A binder for this site on a bacterial DUF4258 domain-containing protein faces a mixed chemical problem. Hydrophobic side chains lie among charged residues and exposed backbone groups, so covering the nonpolar surface risks burying polar atoms without a partner. The binder is a nanobody, and all structures and binding outcomes described here are computed predictions, not measurements.

Target sequence: MPLEIEFSKHSLLKIDILKSHGIEITKEKIEEIIKTPDKIELGYKERLIAQKVIDEIHVLRVVYESSSEKIYVVTVYPGRRLRYEKD

Starting nanobody: EVQLVESGGGLVQPGGSLRLSCAASGFTFKLDDYIGWVRRAPGKGEELVARIRLLNGTTSYADSVKGRFTISADISKNTAYLQMNSLRVEDTAVYYCAKYRVTRGGGNLTIAYWGQGTLVTVSS

A model of the two together, with the target as the first chain:
């Protein structure tokens, strides 16, 4: 069955803000990050954070909630790659 | 009350098949849950047999069961399954269903809930 992913208004705004700062991330890329992340962490309020490298110095972190039927993207934000990830 | 309840164990001859079920109650499986089967044979430690990520169906298996066992889940029935084919005497163990949780700090899974186990005995 196709996976249903919804985006909060806040996450859509964050995508637009990232684009204005030169970090172009599509909804499709965010879905890919959730499906095949580099890692997943437990975040605040039992939310999950999928993380994946998106360029030489950045990761994208995707904060989401999971139910039995859908994924709800709460927000996204970039981070710097940790020194351990660069080797 | 949060529970995982295993069923489907029993006595079977070598080469036979069994299907284990794991029903969740007191909570509902979510798309990004990881569900697995762990076994403990007499005198042995715990062995992860199989694990599935419900969101994308990604599975992992112990080398000892690859090609013979299949993990699956049906979120609508709140149930996970382990199909065990071509059973061998060394598969004799108590099989536990486990729901995993992602740790803070990331990268690792830890078991959030265990079932009480179901006994599988493979013997002539």
């Amino acid at each position: 069955m196709p996976l249903e992913i919804e985006f909060s208004k806040h996450s859509l705004l964050k995508i637009d803000i990232l684009k204005s700062h030169g970090i172009e991330i599509t909804k499709e890329k965010i879905e890919e990050i959730i499906k095949t992340p580099d890692k997943i962490e437990l975040g605040y309020k039992e939310r999950l954070i999928a993380q994946k490298v998106i360029d030489e110095i950045h990761v994208l972190r995707v904060v989401y909630e999971s139910s039995s039927e859908k994924i709800y993207v709460v927000t996204v934000y970039p981070g710097r790659r940790l020194r351990y990830e660069k080797d | 009350e949060v529970q995982l309840v295993e069923s489907g164990g029993g006595l079977v001859q070598p080469g036979g098949s069994l299907r284990l079920s794991c029903a969740a109650s007191g909570f509902t499986f979510k798309l990004d849950d990881y569900i697995g089967w762990v076994r403990r044979a007499p005198g042995k430690g715990e062995e992860l047999v199989a694990r599935i990520r419900l969101l994308n169906g990604t599975t992992s298996y112990a080398d000892s069961v690859k090609g013979r066992f299949t993990i699956s889940a049906d979120i609508s029935k709140n149930t996970a399954y382990l199909q065990m084919n071509s059973l061998r005497v060394e598969d004799t163990a108590v099989y536990y269903c486990a729901k995993y949780r992602v740790t803070r700090g990331g990268g690792n899974l830890t078991i959030a809930y265990w079932g009480q186990g179901t006994l599988v005995t493979v013997s002539s």

In the starting design, CDR1 lies against target residues Leu48, Tyr64 and Ser66 to Ile71. CDR2 meets a target helix at Ile34 and Lys35, and CDR3 meets a target strand at Ile40 and Glu41. Each mutant is built from and compared with the reference, the best design so far. All mutations are in the binder.

## Mutant 1: G105P and G106A

Both CDR3 glycines graze the target, Gly105 at its Lys39 and Glu41, and Gly106 at its Ile40 and Glu41. The predicted effect is negative, and the starting design remains the reference. The mutant has no reliable pose; the loop may miss the flexibility of glycine.

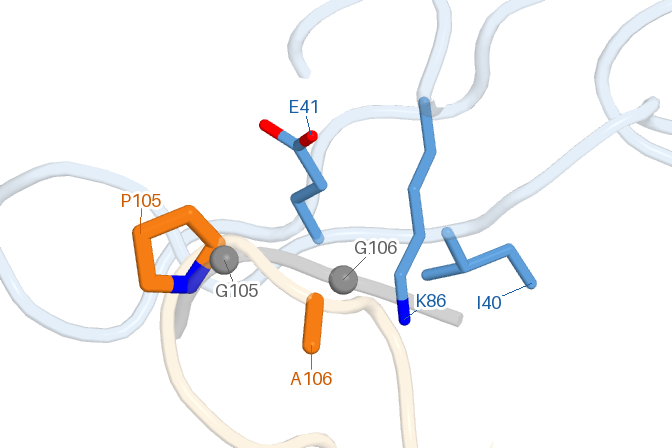
G105P and G106A, with old side chains in gray, new ones in orange, and target Ile40, Glu41 and Lys86 in blue. Here and below, any dashes link polar atoms that lie close in one sampled model; the description keeps to bonds found in a majority of the models.

## Mutant 2: V102P and G106S

In CDR3, Val102 rests against target Ile40 and Glu41, which binder Gly106 only brushes. The pair has a negative predicted effect and is dropped. The new contacts are uncertain, though proline may constrain the loop unfavorably in this background.

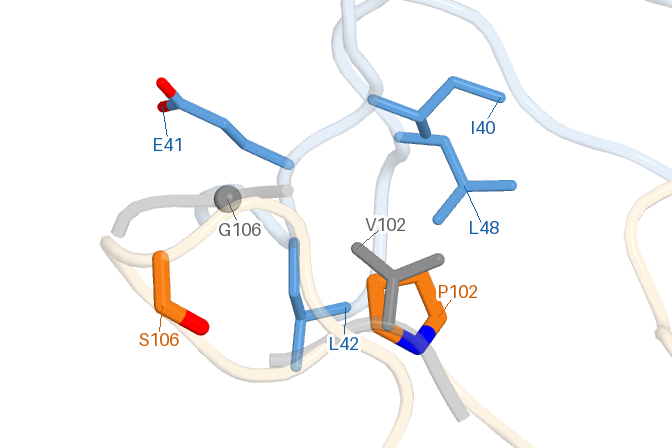
V102P and G106S overlaid on the reference pose, near target Ile40, Glu41, Leu42 and Leu48.

## Mutant 3: T28L and R53A

CDR1 Thr28 scarcely reaches target Ser68, while CDR2 Arg53 hydrogen-bonds to the target backbone at Ile34 and Lys35. The predicted effect is strongly negative. No dependable pose emerges. Alanine cannot make arginine's side-chain bonds, a plausible cause, although T28L may contribute.

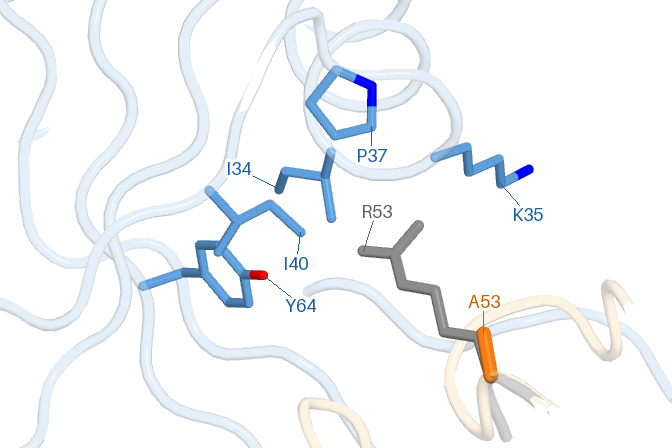
R53A overlaid on the reference pose, near target Ile34, Lys35 and Pro37.

## Mutant 4: L31I and D32E

CDR1 Leu31 contacts target Ser68 to Ile71, and its backbone bonds to target Ser66 and Ser67. Binder Asp32 touches target Leu48 and hydrogen-bonds to Tyr64 and, through its backbone, Ser66. A large negative effect is predicted. The pose is unresolved, but isoleucine's branching near the backbone might disturb the backbone pairing.

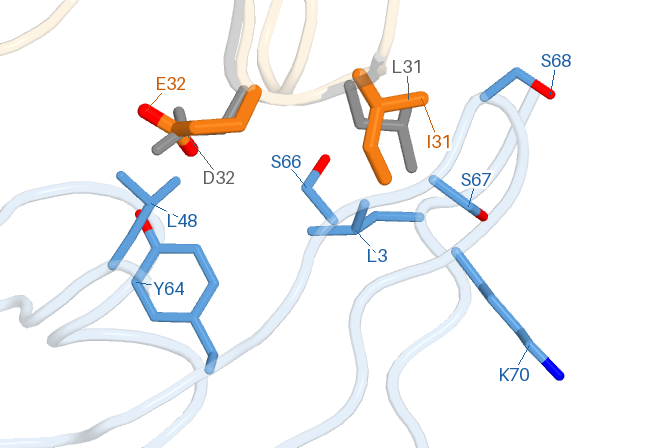
L31I and D32E beside target Leu48, Tyr64, Ser66 and Ser67.

## Mutant 5: R53I and L55I

In CDR2, Arg53 bonds to the target helix, and Leu55 sits against target Leu3, Lys35 and Ile71. Here the predicted effect is strongly negative. The binder cannot be placed reliably; lost hydrogen bonds, altered packing or both could be responsible.

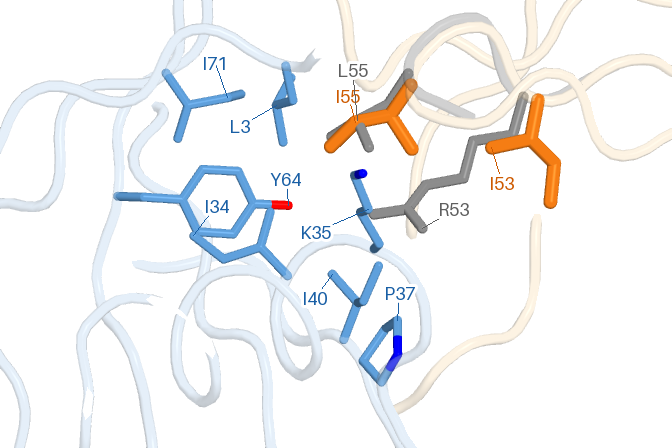
R53I and L55I with target Leu3, Ile34, Lys35 and Ile71.

## Mutant 6: R104M and G106K

CDR3 Arg104 lightly touches target Leu42, Gly43 and Tyr44, and binder Gly106 skims target Ile40 and Glu41. The predicted effect is negative and large. The mutant's pose is uncertain, and such sparse original contacts do not explain the loss.

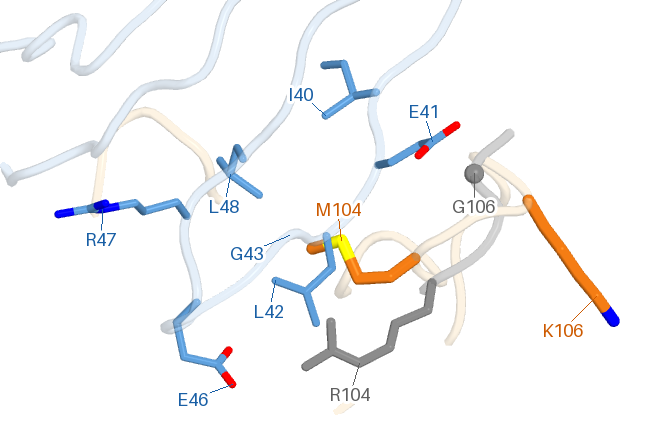
R104M and G106K overlaid on the reference pose, along target Ile40 to Gly43.

## Mutant 7: K30L and R104L

CDR1 Lys30 leans on target Ser66 and Ser67, while CDR3 Arg104 grazes target Leu42 to Tyr44. Together the mutations have a strongly negative predicted effect. No pose is well defined. Removing two positive charges may be costly on a surface with several acidic residues.

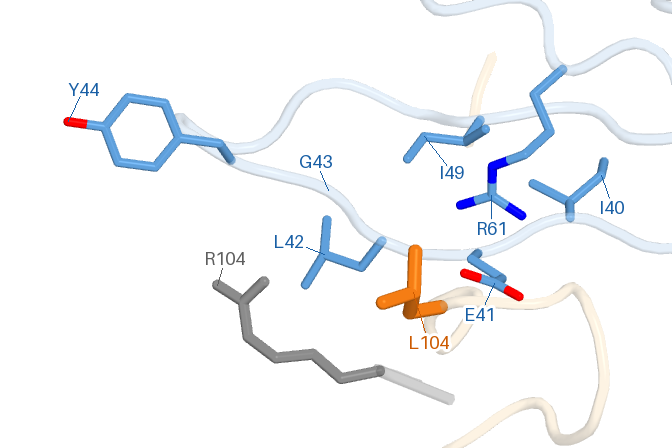
R104L overlaid on the reference pose, near target Leu42, Gly43 and Tyr44.

## Mutant 8: L31M and R104L

Binder Leu31 nestles against target Ser68 to Ile71, whereas binder Arg104 has only glancing contact with target Leu42 to Tyr44. The predicted effect is negative, leaving the starting design as reference. Without a trustworthy pose the cause is unclear, though R104L is shared with the previous mutant and may contribute to both losses.

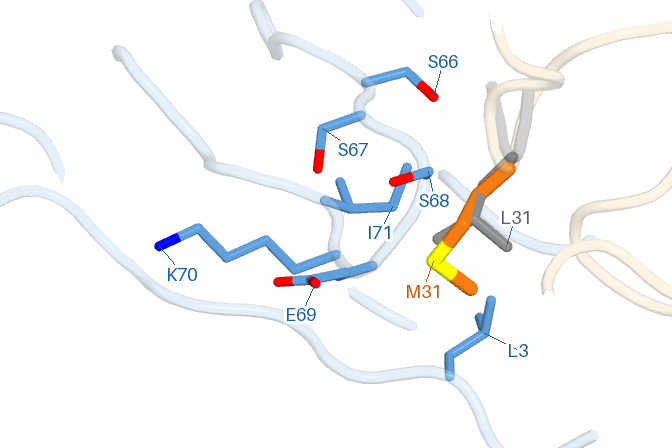
L31M beside target Leu3 and Ser66 to Ile71.

## Mutant 9: D32E and Y34F

In CDR1, Asp32 contacts target Leu48, Tyr64 and Ser66, and Tyr34 just reaches target Ile40. The predicted effect is positive, and this mutant becomes the reference.

Binder Glu32 rests on target Leu48 and Ser66 and keeps its backbone bond to Ser66, but lacks the bond to Tyr64. Binder Phe34 still only brushes target Ile40, while binder Val102 gains contact with target Leu48. Removing the tyrosine hydroxyl may suit this nonpolar patch, although neither mutation is tested alone.

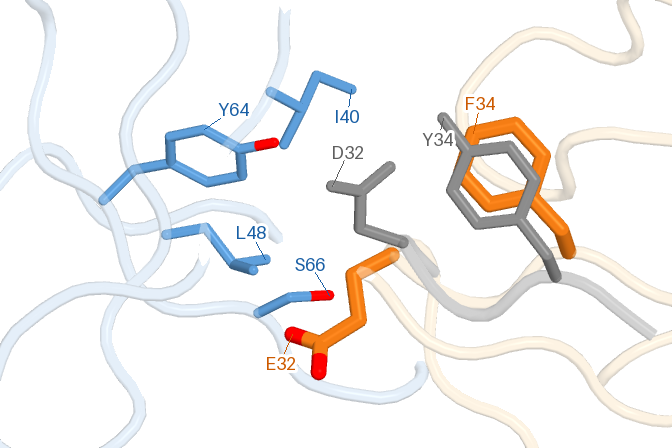
D32E and Y34F with target Ile40, Leu48, Tyr64 and Ser66.

## Mutant 10: L31I and V102L

Binder Leu31 now touches target Leu3 as well as Ser66 to Ile71, and binder Val102 covers target Ile40, Glu41 and Leu48. The result is a large negative predicted effect. The contacts cannot be assigned. Both mutants containing L31I fare badly, suggesting that shape matters at position 31, though the larger Leu102 could also crowd its site.

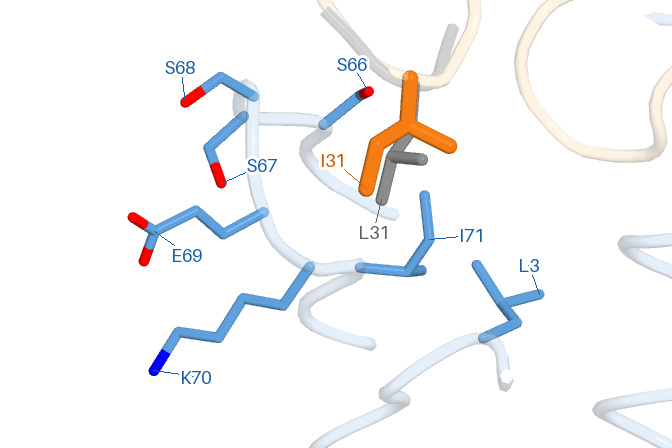
L31I beside target Leu3 and Ser66 to Ile71.

## Mutant 11: L55E and V102W

Binder Leu55 lies against target Leu3, Ile34, Lys35 and Ile71, and binder Val102 against target Ile40, Glu41 and Leu48. The predicted effect is strongly negative, with no credible pose. Glutamate would bring charge into a largely hydrophobic patch, and tryptophan may be too bulky for valine's place.

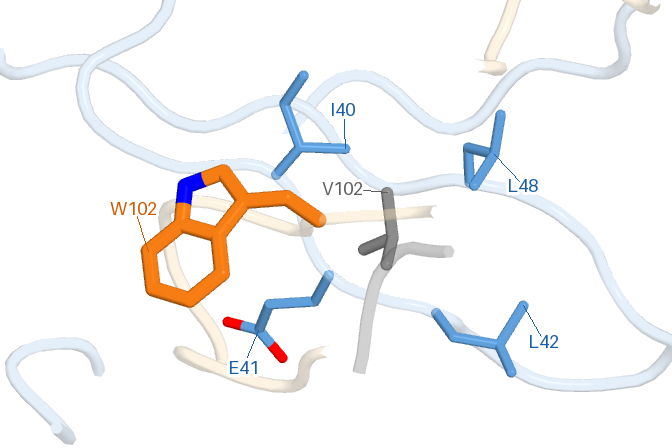
V102W overlaid on the reference pose, near target Ile40, Glu41, Leu42 and Leu48.

## Mutant 12: E32Y and R53I

Binder Glu32 contacts target Leu48 and Ser66, while binder Arg53 bonds to the backbone of target Ile34 and Lys35. A strongly negative effect is predicted, and the pose is indeterminate. Losing the arginine's bonds is again a likely factor, but tyrosine's bulk cannot be excluded.

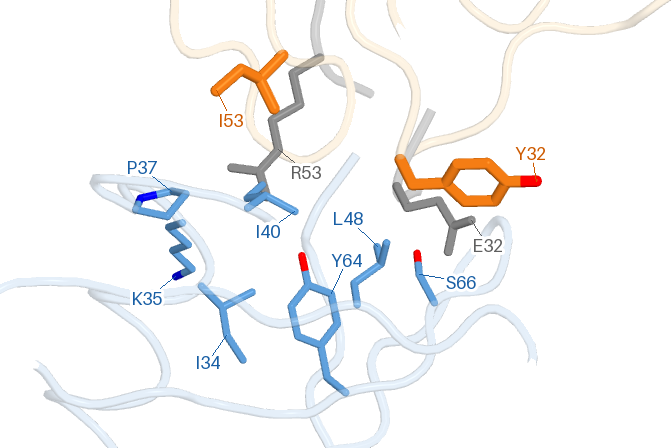
E32Y and R53I with target Ile34, Lys35, Leu48, Tyr64 and Ser66.

## Mutant 13: V102P and G106S

In the reference carrying D32E and Y34F, Val102 contacts target Ile40, Glu41 and Leu48, and binder Gly106 grazes the first two. The predicted effect is positive, and both mutations are carried forward.

Binder Pro102 keeps valine's contacts and adds target Leu42, while binder Ser106 stays peripheral. Proline may hold CDR3 in a shape that fits the strand. The same pair is unfavorable in mutant 2, so its benefit appears to depend on the CDR1 changes, which involve the same Ile40 and Leu48 patch of the target.

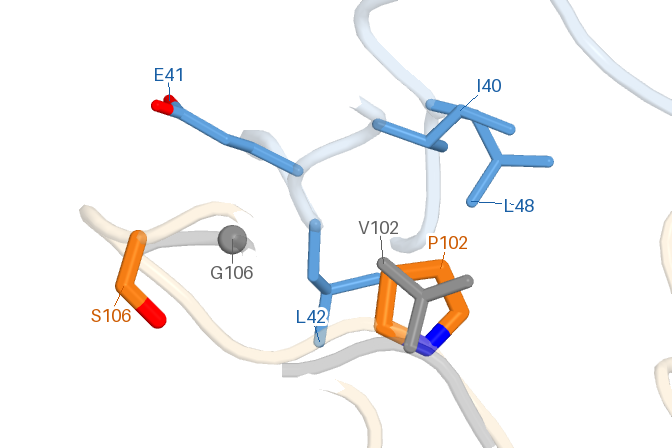
V102P and G106S beside target Ile40, Glu41, Leu42 and Leu48.

## Mutant 14: E32G and T103R

In the current reference, Glu32 touches target Leu48 and hydrogen-bonds to Tyr64 and, through its backbone, Ser66. CDR3 Thr103 pairs backbone to backbone with target Leu42. This combination has a positive predicted effect and becomes the reference.

Binder Gly32 and Arg103 retain those backbone bonds. The glutamate's side-chain contacts disappear, and binder Leu31 loses its contact with target Leu3 and its bond to Ser66. The contacts do not explain the gain; a more positive charge near the target's acidic residues is one possibility.

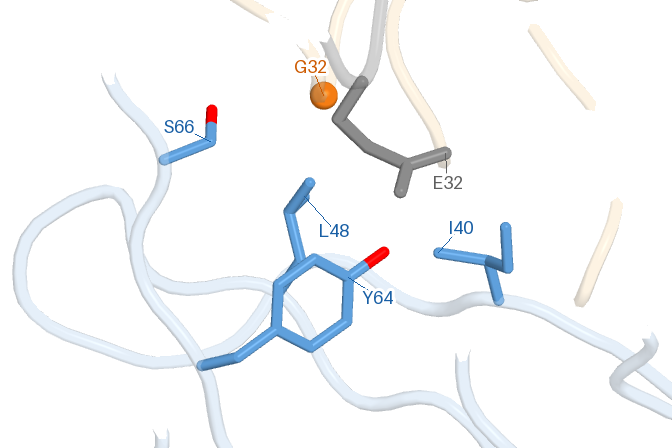
E32G with target Ile40, Leu48, Tyr64 and Ser66.

## Mutant 15: L55F and G107R

CDR2 Leu55 rests on target Leu3, Lys35 and Ile71, and CDR3 Gly107 skims target Lys39 to Glu41 and Asp87. The predicted effect is strongly negative, so the reference stands.

Binder Phe55 adds contacts with target Ile5 and Ile34. Binder Arg107 touches target Lys39, bonds to the backbone of Asp38 and forms a salt bridge with Asp87. However, binder Arg104 loses a hydrogen bond to the backbone of target Gly43. The larger residues may gain their contacts at the cost of displacing the loops.

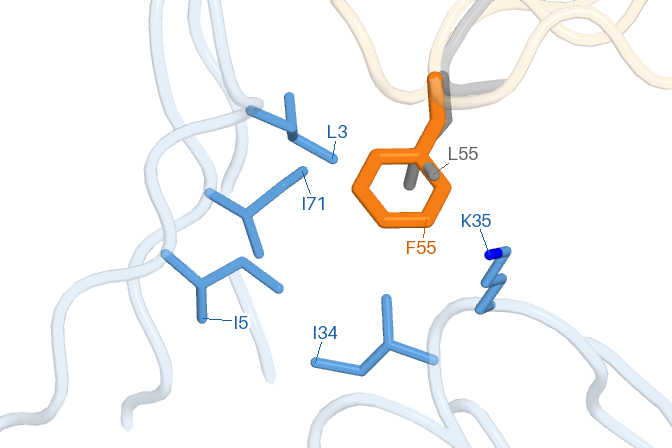
L55F among target Leu3, Ile5, Ile34, Lys35 and Ile71.

## Mutant 16: R53Q and S106H

Binder Arg53 bonds to target Ile34 and Lys35 and lies against Pro37, while binder Ser106 brushes target Ile40, Glu41 and Asp87. The predicted effect is large and negative, and neither mutation is kept.

Binder Gln53 loses the arginine's contacts and merely grazes target Ile40, and binder His106 remains marginal. Glutamine is probably too short to reach the helix backbone, although histidine may share the blame.

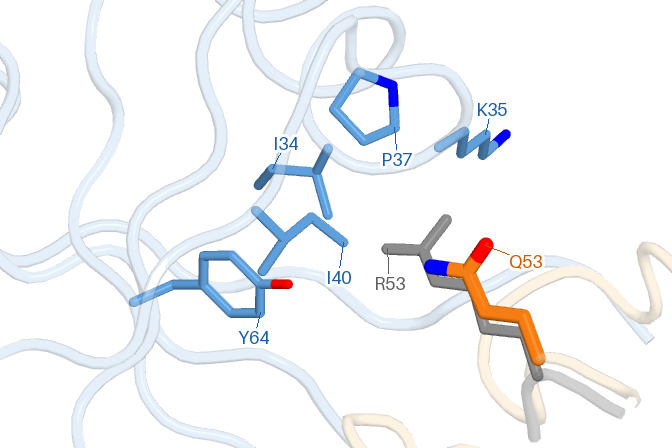
R53Q near target Ile34, Lys35, Pro37 and Ile40.

## What the target asks of a binder

Mutant 14 is the best design overall, with a large positive predicted effect relative to the start. Its net mutations are D32G, Y34F, V102P, T103R and G106S.

Final nanobody: EVQLVESGGGLVQPGGSLRLSCAASGFTFKLGDFIGWVRRAPGKGEELVARIRLLNGTTSYADSVKGRFTISADISKNTAYLQMNSLRVEDTAVYYCAKYRPRRGSGNLTIAYWGQGTLVTVSS

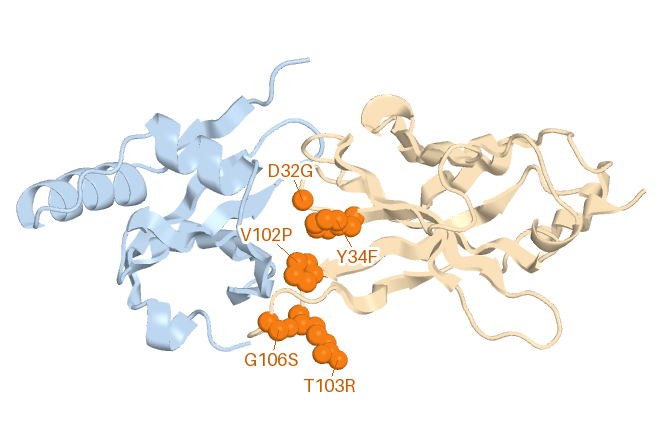
The final complex, with the target in pale blue, the binder in pale orange and side chains that differ from the start as orange spheres.

The predictions favor a binder that hydrogen-bonds to the target's backbone and covers its nonpolar patches closely. In CDR2, that means arginine at 53, long enough to bond to target Ile34 and Lys35, with binder Asn56 also bonding to Lys35 and leucine at 55 against target Leu3 and Ile71. In CDR1, Lys30 and Leu31 lie along target Ser66 to Ile71, position 32 needs no side chain to keep its backbone bond, and Phe34 covers target Ile40. Given this CDR1, proline is favored at 102, against target Ile40, Glu41 and Leu48, followed by binder Arg103 and Arg104, which bond to the target backbone at Leu42 and Gly43, respectively.

The predictions disfavor mutants that replace binder Leu31, Arg53, Leu55 or Arg104, or that enlarge position 102, and extra contacts alone do not ensure a gain. Because every mutant pairs two mutations, these preferences at single positions remain inferences, and they can shift with the surrounding sequence.